# Designing a nanobody against glutaredoxin-C1

The nanobody covers a mostly helical surface of glutaredoxin-C1, a protein from flowering plants. Valines, leucines and a methionine make much of this surface hydrophobic, and a glutamate, an arginine, histidines and cysteines lie among and around them.

Target sequence: MSNSNSPSSSSLSMDIDESTETRINRLISEHPVIIFTRSSSCCMCHVMRNLLFTIGVHPTVIQLDDNEIPAVPTTSDHSLTPAAFIGGICIGGLESLVALHVTGHLVPKLVQVGALWN

Starting nanobody sequence: EVQLVESGGGVVQPGGSLRLSCAASGFTISTYSMSWVRQAPGKGPEWVSSIFGDSGFILYADSVKGRFTISRDNSKNTLYLQMNSLRPEDTALYYCAKEDYDSDDGFEYSSQGTLVTVSS

Folding the sequences together gives this model.
């Protein structure tokens, strides 16, 4: 059920007609590793997926329209896509994932959120 | 100012080898993520391989693992792709690409590419 501050001549169902922001936040909370992208076929998205596949993780990938991208809650002033979230925390793009990996921090984060089994 | 010039493409039989080169100017390749991307006729771009900045960390697409080798020569500011055991499905226009977070897909490509044709 959605809450609406506008009176309506018809009944309003809240739970299926989610706003973009609500849908994105729900997806972030539901998936241990999720990537938002303008195009699931974009090369940077493929590189991010390949890094995770090599580690043994299969991220959820969600393609968003251009008008949905601003609703992605990034941690910086930049609207960045593709953007990865691990355990509800914005990691950022490809360079952020690679930096976590080469410094030895990516695998522990993936284990912590249950995306990897050790 | 940024220029990427590829060479080394050609026509080769299945099972053959080619080595692609990408000479860079206007920036230092060792400080950026550099990639090879290919585009077959009528298809979208397909990422092939990347080598990352100072770390030198390397990734390959599953379709080319064990057959292709990315490398760079920082003294020549040049990126390479050694392609072995070539297959007809490797036929494509090959571009080298520099990371560019301002672009839609995160890469700044060379303008021309180098054509690889593997006869079937």
């Amino acid at each position: 059920m959605s809450n609406s501050n506008s009176p309506s001549s018809s009944s309003l169902s809240m739970d299926i007609d989610e706003s973009t922001e609500t849908r994105i936040n729900r997806l972030i909370s539901e998936h241990p590793v999720i990537i938002f992208t303008r195009s699931s076929s974009c090369c940077m998205c493929h590189v991010m997926r390949n890094l995770l596949f090599t580690i043994g993780v299969h991220p959820t990938v969600i393609q968003l329209d251009d008008n949905e991208i601003p609703a992605v809650p990034t941690t910086s002033d930049h609207s960045l896509t593709p953007a990865a979230f691990i355990g509800g925390i914005c990691i950022g793009g490809l360079e952020s994932l690679v930096a976590l990996h080469v410094t030895g921090h990516l695998v522990p984060k993936l284990v912590q959120v249950g995306a990897l089994w050790n | 100012e940024v220029q990427l010039v590829e060479s080394g493409g050609g026509v080769v039989q299945p099972g053959g080898s080619l080595r692609l080169s990408c000479a860079a100017s206007g920036f230092t390749i060792s400080t950026y993520s550099m990639s090879w991307v290919r585009q077959a006729p009528g298809k979208g771009p397909e990422w092939v391989s990347s080598i990352f900045g100072d770390s030198g960390f390397i990734l390959y697409a599953d379709s080319v693992k064990g057959r292709f080798t990315i490398s760079r020569d920082n003294s020549k500011n040049t990126l390479y792709l050694q392609m072995n055991s070539l297959r007809p499905e490797d036929t494509a226009l090959y571009y080298c690409a520099k990371e560019d977070y301002d672009s839609d897909d995160g890469f700044e490509y060379s303008s021309q590419g180098t054509l690889v044709t593997v006869s079937s």

All structures and binding effects described here are computed predictions, not measurements. Residues are numbered sequentially along each chain, without an antibody numbering scheme. Every change is in the binder, and each variant is made from, and compared with, the best design so far.

## Ser50 to Tyr and Asp54 to Glu

Binder Ser50 only grazes target Val47, and Asp54 has no steady contact. What happens when they become Tyr and Glu?

Predicted affinity rises sharply, and both changes carry forward. Tyr50 rests against target Val47, Leu94 and Val98, while binder Phe52 shifts from target Leu94 to Ala99 and Val102. Glu54 finds no partner. The ring probably fills hydrophobic space that serine leaves empty, though this variant does not separate the changes.

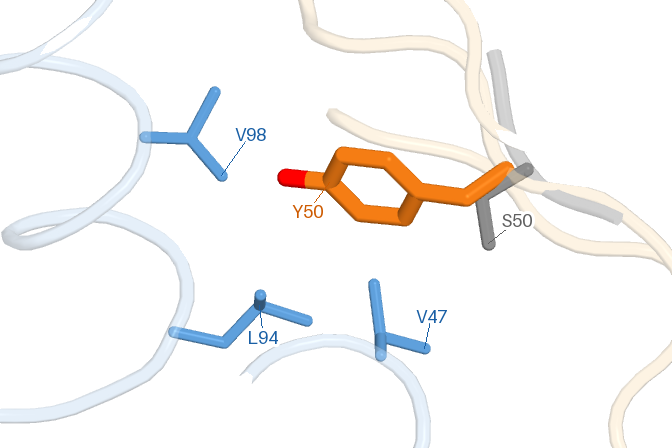
Ser50 to Tyr, with the old side chain in gray, the new one in orange and target Val47, Leu94 and Val98 in blue. Throughout, dashed lines are the polar contacts of just the one model drawn; the text goes by what most predictions agree on, which may be fewer bonds.

## Ser30 to Arg, Tyr50 to Ser and Glu54 to Asp

What if Tyr50, lying on target Val47, Leu94 and Val98, returns to Ser, while the noncontacting Ser30 and Glu54 become Arg and Asp?

The variant scores below the best design so far. Ser50 hardly reaches target Val47, binder Phe52 slips back toward target Leu94, and binder Tyr60 loses its backbone hydrogen bond to target Asn50. Arg30 and Asp54 make no lasting contact, so the missing ring is the likeliest cause.

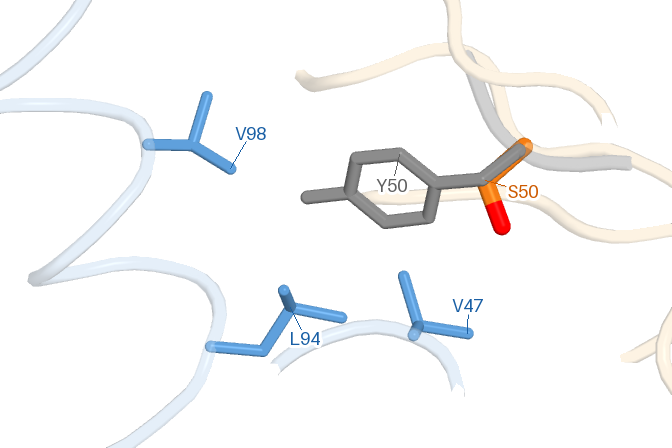
Tyr50 to Ser beside target Val47, Leu94 and Val98.

## Tyr50 to Ser and Tyr101 to Gly

Binder Tyr101 lies against target Leu80 and Glu95. How does the design fare with Gly there and Ser replacing Tyr50 on the hydrophobic patch?

The modelled interaction gets much weaker. Both small residues give up nearly all contact, and a new salt bridge from binder Asp104 to target Arg38 apparently cannot make up for the lost packing.

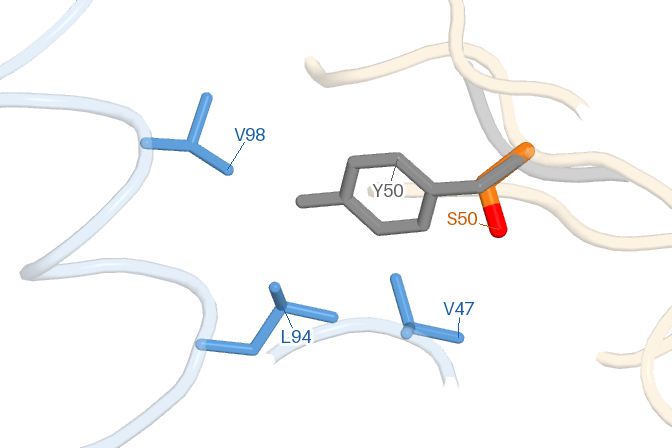
Target Val47, Leu94 and Val98 around the change of Tyr50 to Ser.

## Phe52 to Trp, Phe57 to Tyr and Phe107 to Tyr

Phe52 touches target Glu95, Val98, Ala99 and Val102; Phe57 meets target Leu51, His101 and Val102; and Phe107 covers target Met44 and Leu94. What do Trp, Tyr and Tyr do in their places?

By the model, this variant is far less likely to bind. Trp52 adds a hydrogen bond to target Glu95 and Tyr57 adds one to target His101, but Tyr107 loses target Leu94. Extra bulk and buried polar groups may cost more than the bonds repay, although no single change can be blamed.

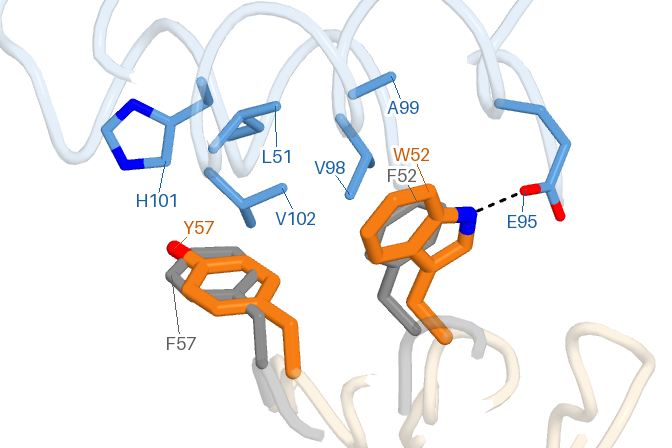
Phe52 to Trp and Phe57 to Tyr, with target Leu51, Glu95, Val98, Ala99, His101 and Val102.

## Ser30 to Arg and Tyr50 to Ser

With Glu54 left in place, what comes of changing the noncontacting Ser30 to Arg, and Tyr50, on target Val47, Leu94 and Val98, to Ser?

Predicted affinity falls. Arg30 has no steady partner, Ser50 just brushes target Val47, and binder Phe52 leaves target Ala99 and Val102. The drop occurs with either Asp or Glu at position 54, which suggests that the choice of acid matters little.

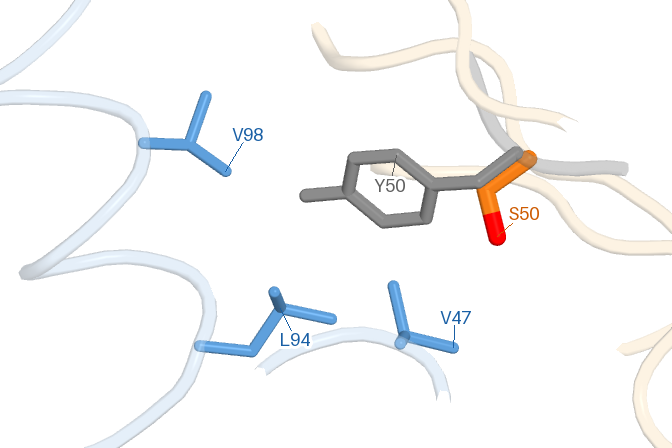
Tyr50 to Ser, shown with target Val47, Leu94 and Val98.

## Phe57 to Leu and Tyr101 to Arg

Phe57 sits on target Leu51, His101 and Val102, and Tyr101 on target Leu80 and Glu95. What follows when they become Leu and Arg?

The result scores far below the best design so far. Leu57 reaches only target Val98, Arg101 holds no contact, and binder Phe52 loses target Val102. Leucine may be too small to span the surface the ring covers, but the change at 101 could contribute too.

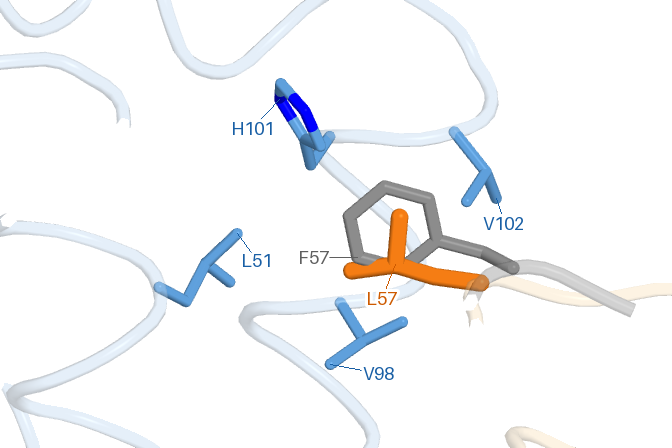
Phe57 to Leu near target Leu51, Val98, His101 and Val102.

## Phe52 to Leu and Leu59 to Ile

Suppose Phe52, which runs along the target helix from Glu95 to Val102, becomes Leu, and Leu59, on target Leu51, becomes Ile. How does the design respond?

Predicted affinity falls steeply. Ile59 still meets target Leu51, but Leu52 misses target Ala99 and Val102. Binder Tyr50 also loses target Val98, and binder Tyr60 its bond to target Asn50. Both replacements are hydrophobic, so shape seems to matter as well.

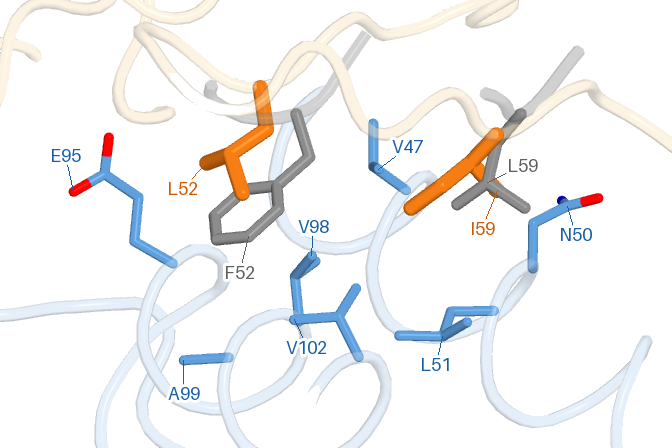
Phe52 to Leu and Leu59 to Ile, with target Val47, Asn50, Leu51, Glu95, Val98, Ala99 and Val102.

## Ser55 to Leu and Tyr109 to Val

Ser55 skims target Val102, and Tyr109 skims target Cys43. Do Leu and Val make a difference?

The variant scores about level with the best design so far and is not kept. Leu55 settles against target Val102, while Val109 has no steady contact. Either these peripheral contacts count for little or their effects cancel.

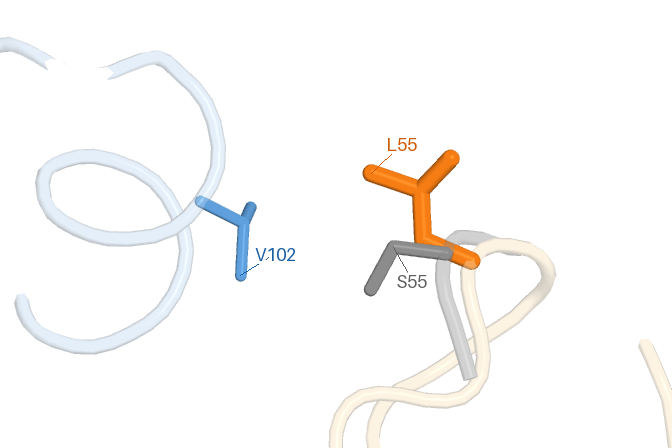
Ser55 to Leu next to target Val102.

## Phe52 to Val and Ser55 to Phe

What if Val replaces Phe52, on target Glu95, Val98, Ala99 and Val102, while Phe replaces Ser55 at the edge of target Val102?

Binding becomes much less likely, by the model. The binder cannot be placed reliably, so there are no contacts to interpret. One possibility is that a ring at 55 cannot stand in for the one at 52.

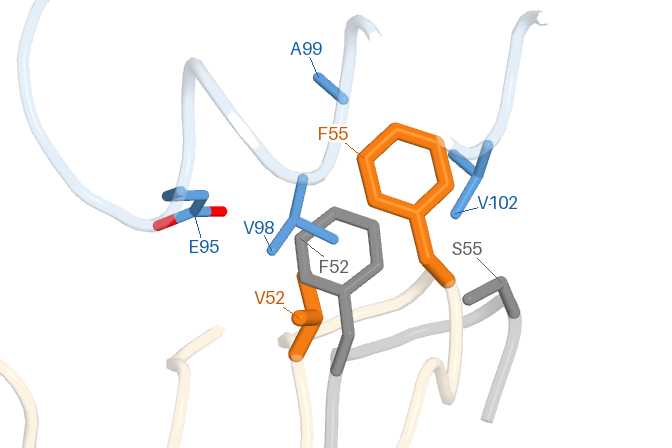
Phe52 to Val and Ser55 to Phe, with target Glu95, Val98, Ala99 and Val102.

## Tyr32 to Ser, Gly106 to Met and Glu108 to Asp

Tyr32 and Glu108 have no steady contact, and Gly106 lightly touches target Met44. What is the effect of Ser32, Met106 and Asp108?

The modelled interaction gets stronger, and all three changes carry forward. Met106 still only grazes target Met44, and the other two stay unengaged. The contacts do not explain the gain.

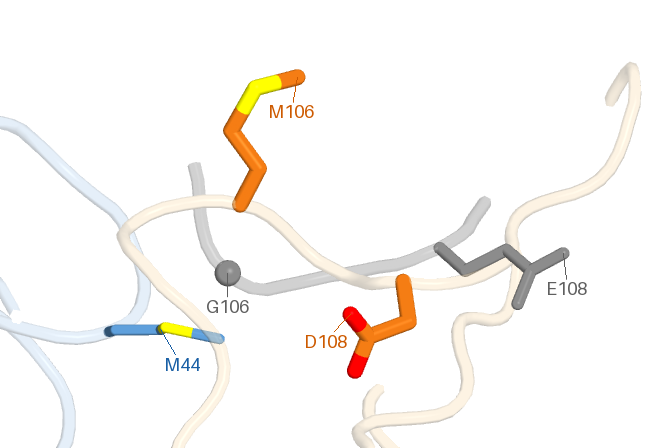
Gly106 to Met and Glu108 to Asp, with target Met44.

## Tyr50 to Phe and Asp105 to Ser

Tyr50 covers target Val47, Leu94 and Val98, while Asp105 now forms a salt bridge with target Arg38 and a hydrogen bond with target Thr81. How do Phe50 and Ser105 compare?

There is a large fall in predicted affinity. Phe50 keeps target Val47 and Leu94 but loses Val98, Ser105 merely brushes target Met44, and binder Phe52 loses target Val102. The tyrosine hydroxyl may help seat the ring, though the lost polar contacts at 105 could also matter.

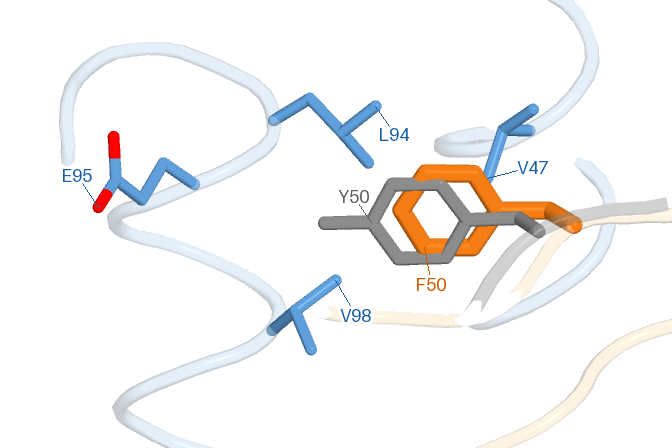
Tyr50 to Phe among target Val47, Leu94, Glu95 and Val98.

## Tyr50 to Ile and Asp104 to Ser

Asp104 also pairs with target Arg38 and hydrogen bonds to target Thr81. What happens if it becomes Ser while Tyr50, on the hydrophobic patch, becomes Ile?

This pair scores far below the best design so far. Ile50 scarcely reaches target Val47, and binder Phe52 moves from target Ala99 and Val102 to Leu94. Ser104 makes only a hydrogen bond to target Arg38. Shorter reach at 50 and lost charge at 104 are both plausible causes.

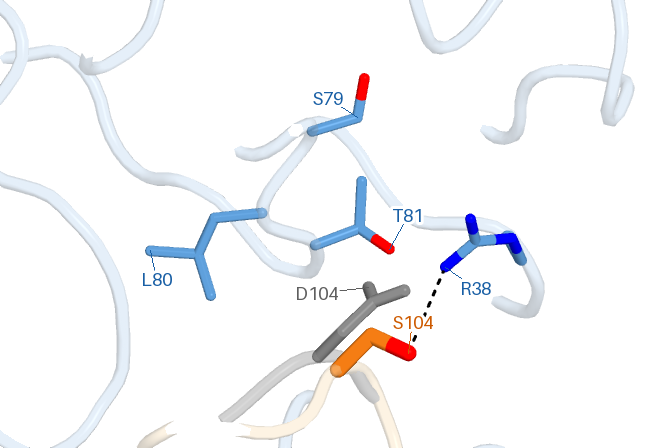
Asp104 to Ser beside target Arg38, Ser79, Leu80 and Thr81.

## Glu54 to Asp and Met106 to Gly

Glu54 has no steady partner, and Met106 only grazes target Met44. What does restoring Asp and Gly do?

Predicted affinity holds about steady, and the variant is not adopted. Contacts at both positions are unchanged, while binder Tyr101 moves from target Glu95 to Leu80, Gly93 and the Leu94 backbone. Glu54 and Met106 look dispensable, which points to Tyr50, and to Ser32 or Asp108, for the earlier gains.

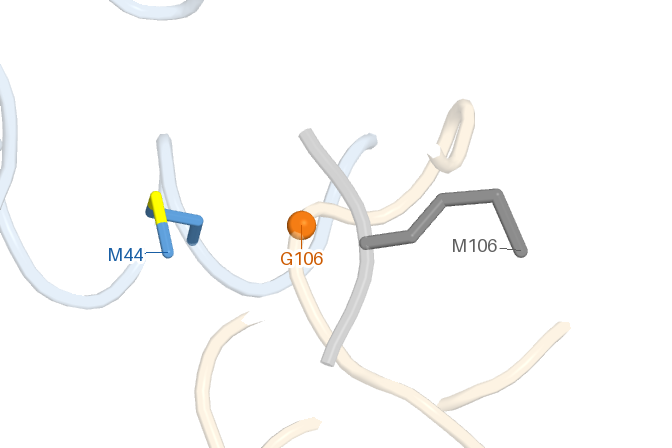
Met106 to Gly near target Met44.

## Tyr101 to Lys and Asp105 to Gln

Tyr101 leans on target Glu95, and Asp105 bonds with target Arg38 and Thr81. Where do Lys101 and Gln105 leave the design?

It is about as likely to bind as before, by the model, and neither change is kept. Lys101 hardly touches target Glu95, Gln105 has no steady contact, and binder Asp104 adds packing against target Thr81. Neither old side chain seems essential here, perhaps because Asp104 still engages target Arg38.

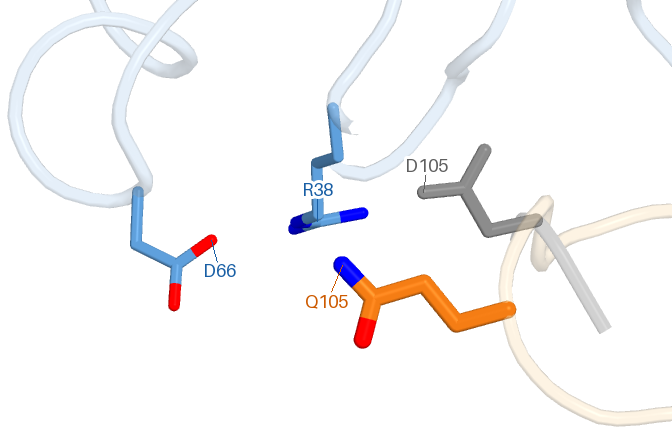
Asp105 to Gln with target Arg38 and Asp66, the old binder laid onto the new pose.

## Tyr50 to Ser, Asp100 to Ser and Tyr101 to Gly

Tyr50 covers target Val47, Leu94 and Val98, Asp100 has no steady contact, and Tyr101 touches target Glu95. What if they become Ser, Ser and Gly?

The modelled interaction weakens greatly. None of the new residues holds a contact, binder Phe52 trades target Glu95 and Ala99 for Leu94, and binder Trp47 loses target His46. Empty space at 50 is again a likely contributor.

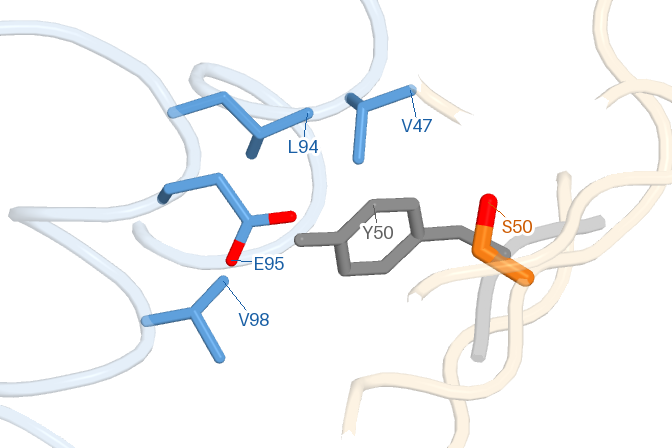
Tyr50 to Ser facing target Val47, Leu94, Glu95 and Val98.

## Glu99 to Ile and Met106 to Gly

Binder Glu99 lies against target Met44, close to the like charge of target Glu95, and Met106 skims that same methionine. How do Ile99 and Gly106 fare?

Predicted affinity rises, and both changes carry forward. Ile99 contacts target Met44 and Glu95, while Gly106 stays at the margin. Restoring Gly106 alongside Asp54 makes little difference, so the gain probably comes from removing charge repulsion at 99 while keeping the packing.

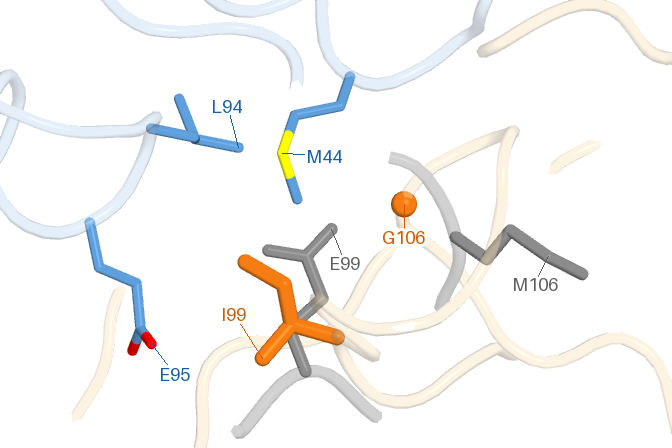
Glu99 to Ile and Met106 to Gly, with target Met44, Leu94 and Glu95.

## Ser33 to Tyr and Asp104 to Glu

Ser33 hydrogen bonds to target Glu95, and Asp104 forms a salt bridge with target Arg38. What do Tyr33 and Glu104 bring?

The variant scores far below the best design so far. Tyr33 touches target Glu95 without the hydrogen bond, and Glu104 only brushes target Arg38 and Cys42. Binder Trp47 and Phe52 lose target His46 and Val102, respectively. Longer side chains may spoil the geometry at either polar site.

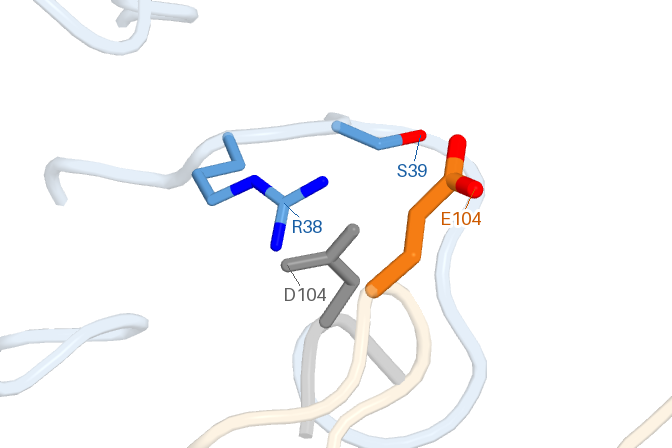
Asp104 to Glu beside target Arg38 and Ser39.

## Phe52 to Leu and Asp105 to Ser

Phe52 spans target Glu95, Val98, Ala99 and Val102, while Asp105 now rests on target Cys42 and Cys43 and hydrogen bonds to the target backbone at Cys43 and Met44. What happens with Leu52 and Ser105?

The model makes binding far less likely. Leu52 keeps only target Val98 and Val102, Ser105 just grazes target Met44, and target Glu95 loses its hydrogen bond with binder Ser33 and its packing with binder Ile99. Either change could be loosening the fit.

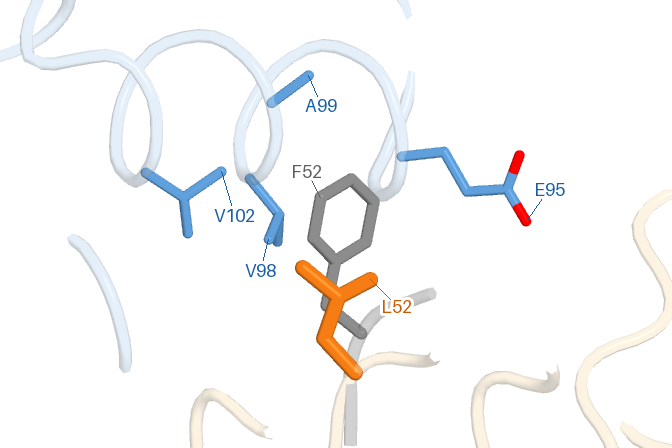
Phe52 to Leu against target Glu95, Val98, Ala99 and Val102.

## The final design

The best design overall is the variant that introduces Ile99. It differs from the start by Tyr32 to Ser, Ser50 to Tyr, Asp54 to Glu, Glu99 to Ile and Glu108 to Asp. It scores far above the starting nanobody, and its interface is predicted with confidence.

Final sequence: EVQLVESGGGVVQPGGSLRLSCAASGFTISTSSMSWVRQAPGKGPEWVSYIFGESGFILYADSVKGRFTISRDNSKNTLYLQMNSLRPEDTALYYCAKIDYDSDDGFDYSSQGTLVTVSS

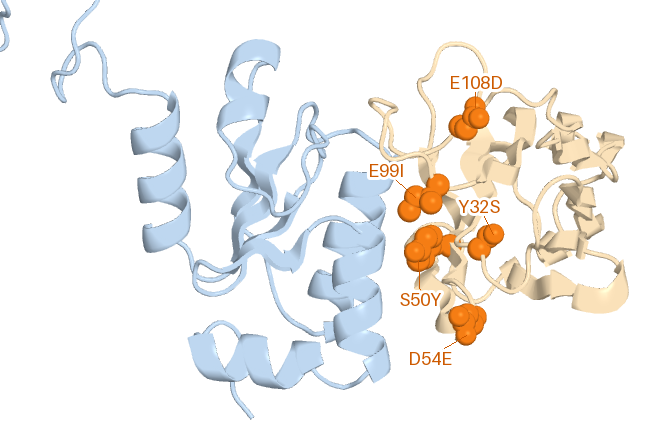
The whole final complex, with the target in pale blue, the binder in pale orange and the side chains that differ from the start as orange spheres.

## What this target wants from a binder

The predictions favor aromatic rings across the target's hydrophobic helices: binder Tyr50 on target Val47 and Leu94, Phe52 along target Glu95 to Val102, Phe57 on target Leu51 and His101, and Phe107 on target Met44. Every variant replacing one of these scores lower, though always with other changes present. Binder Val37, Trp47 and Tyr60 also contact the target but are never varied.

Near target Glu95, the predictions favor an uncharged, hydrophobic residue at binder position 99 and a small hydrogen bond donor such as Ser33. Binder Asp104 appears well suited to target Arg38. Binder positions 54, 55, 106 and 109 look more tolerant, as do 101 and 105 when changed together to Lys and Gln.

The predictions argue against shrinking the central rings, adding bulk or polar groups to the three phenylalanines at once, and placing an acid beside target Glu95. A new hydrogen bond or salt bridge does not by itself raise predicted affinity when packing is lost elsewhere.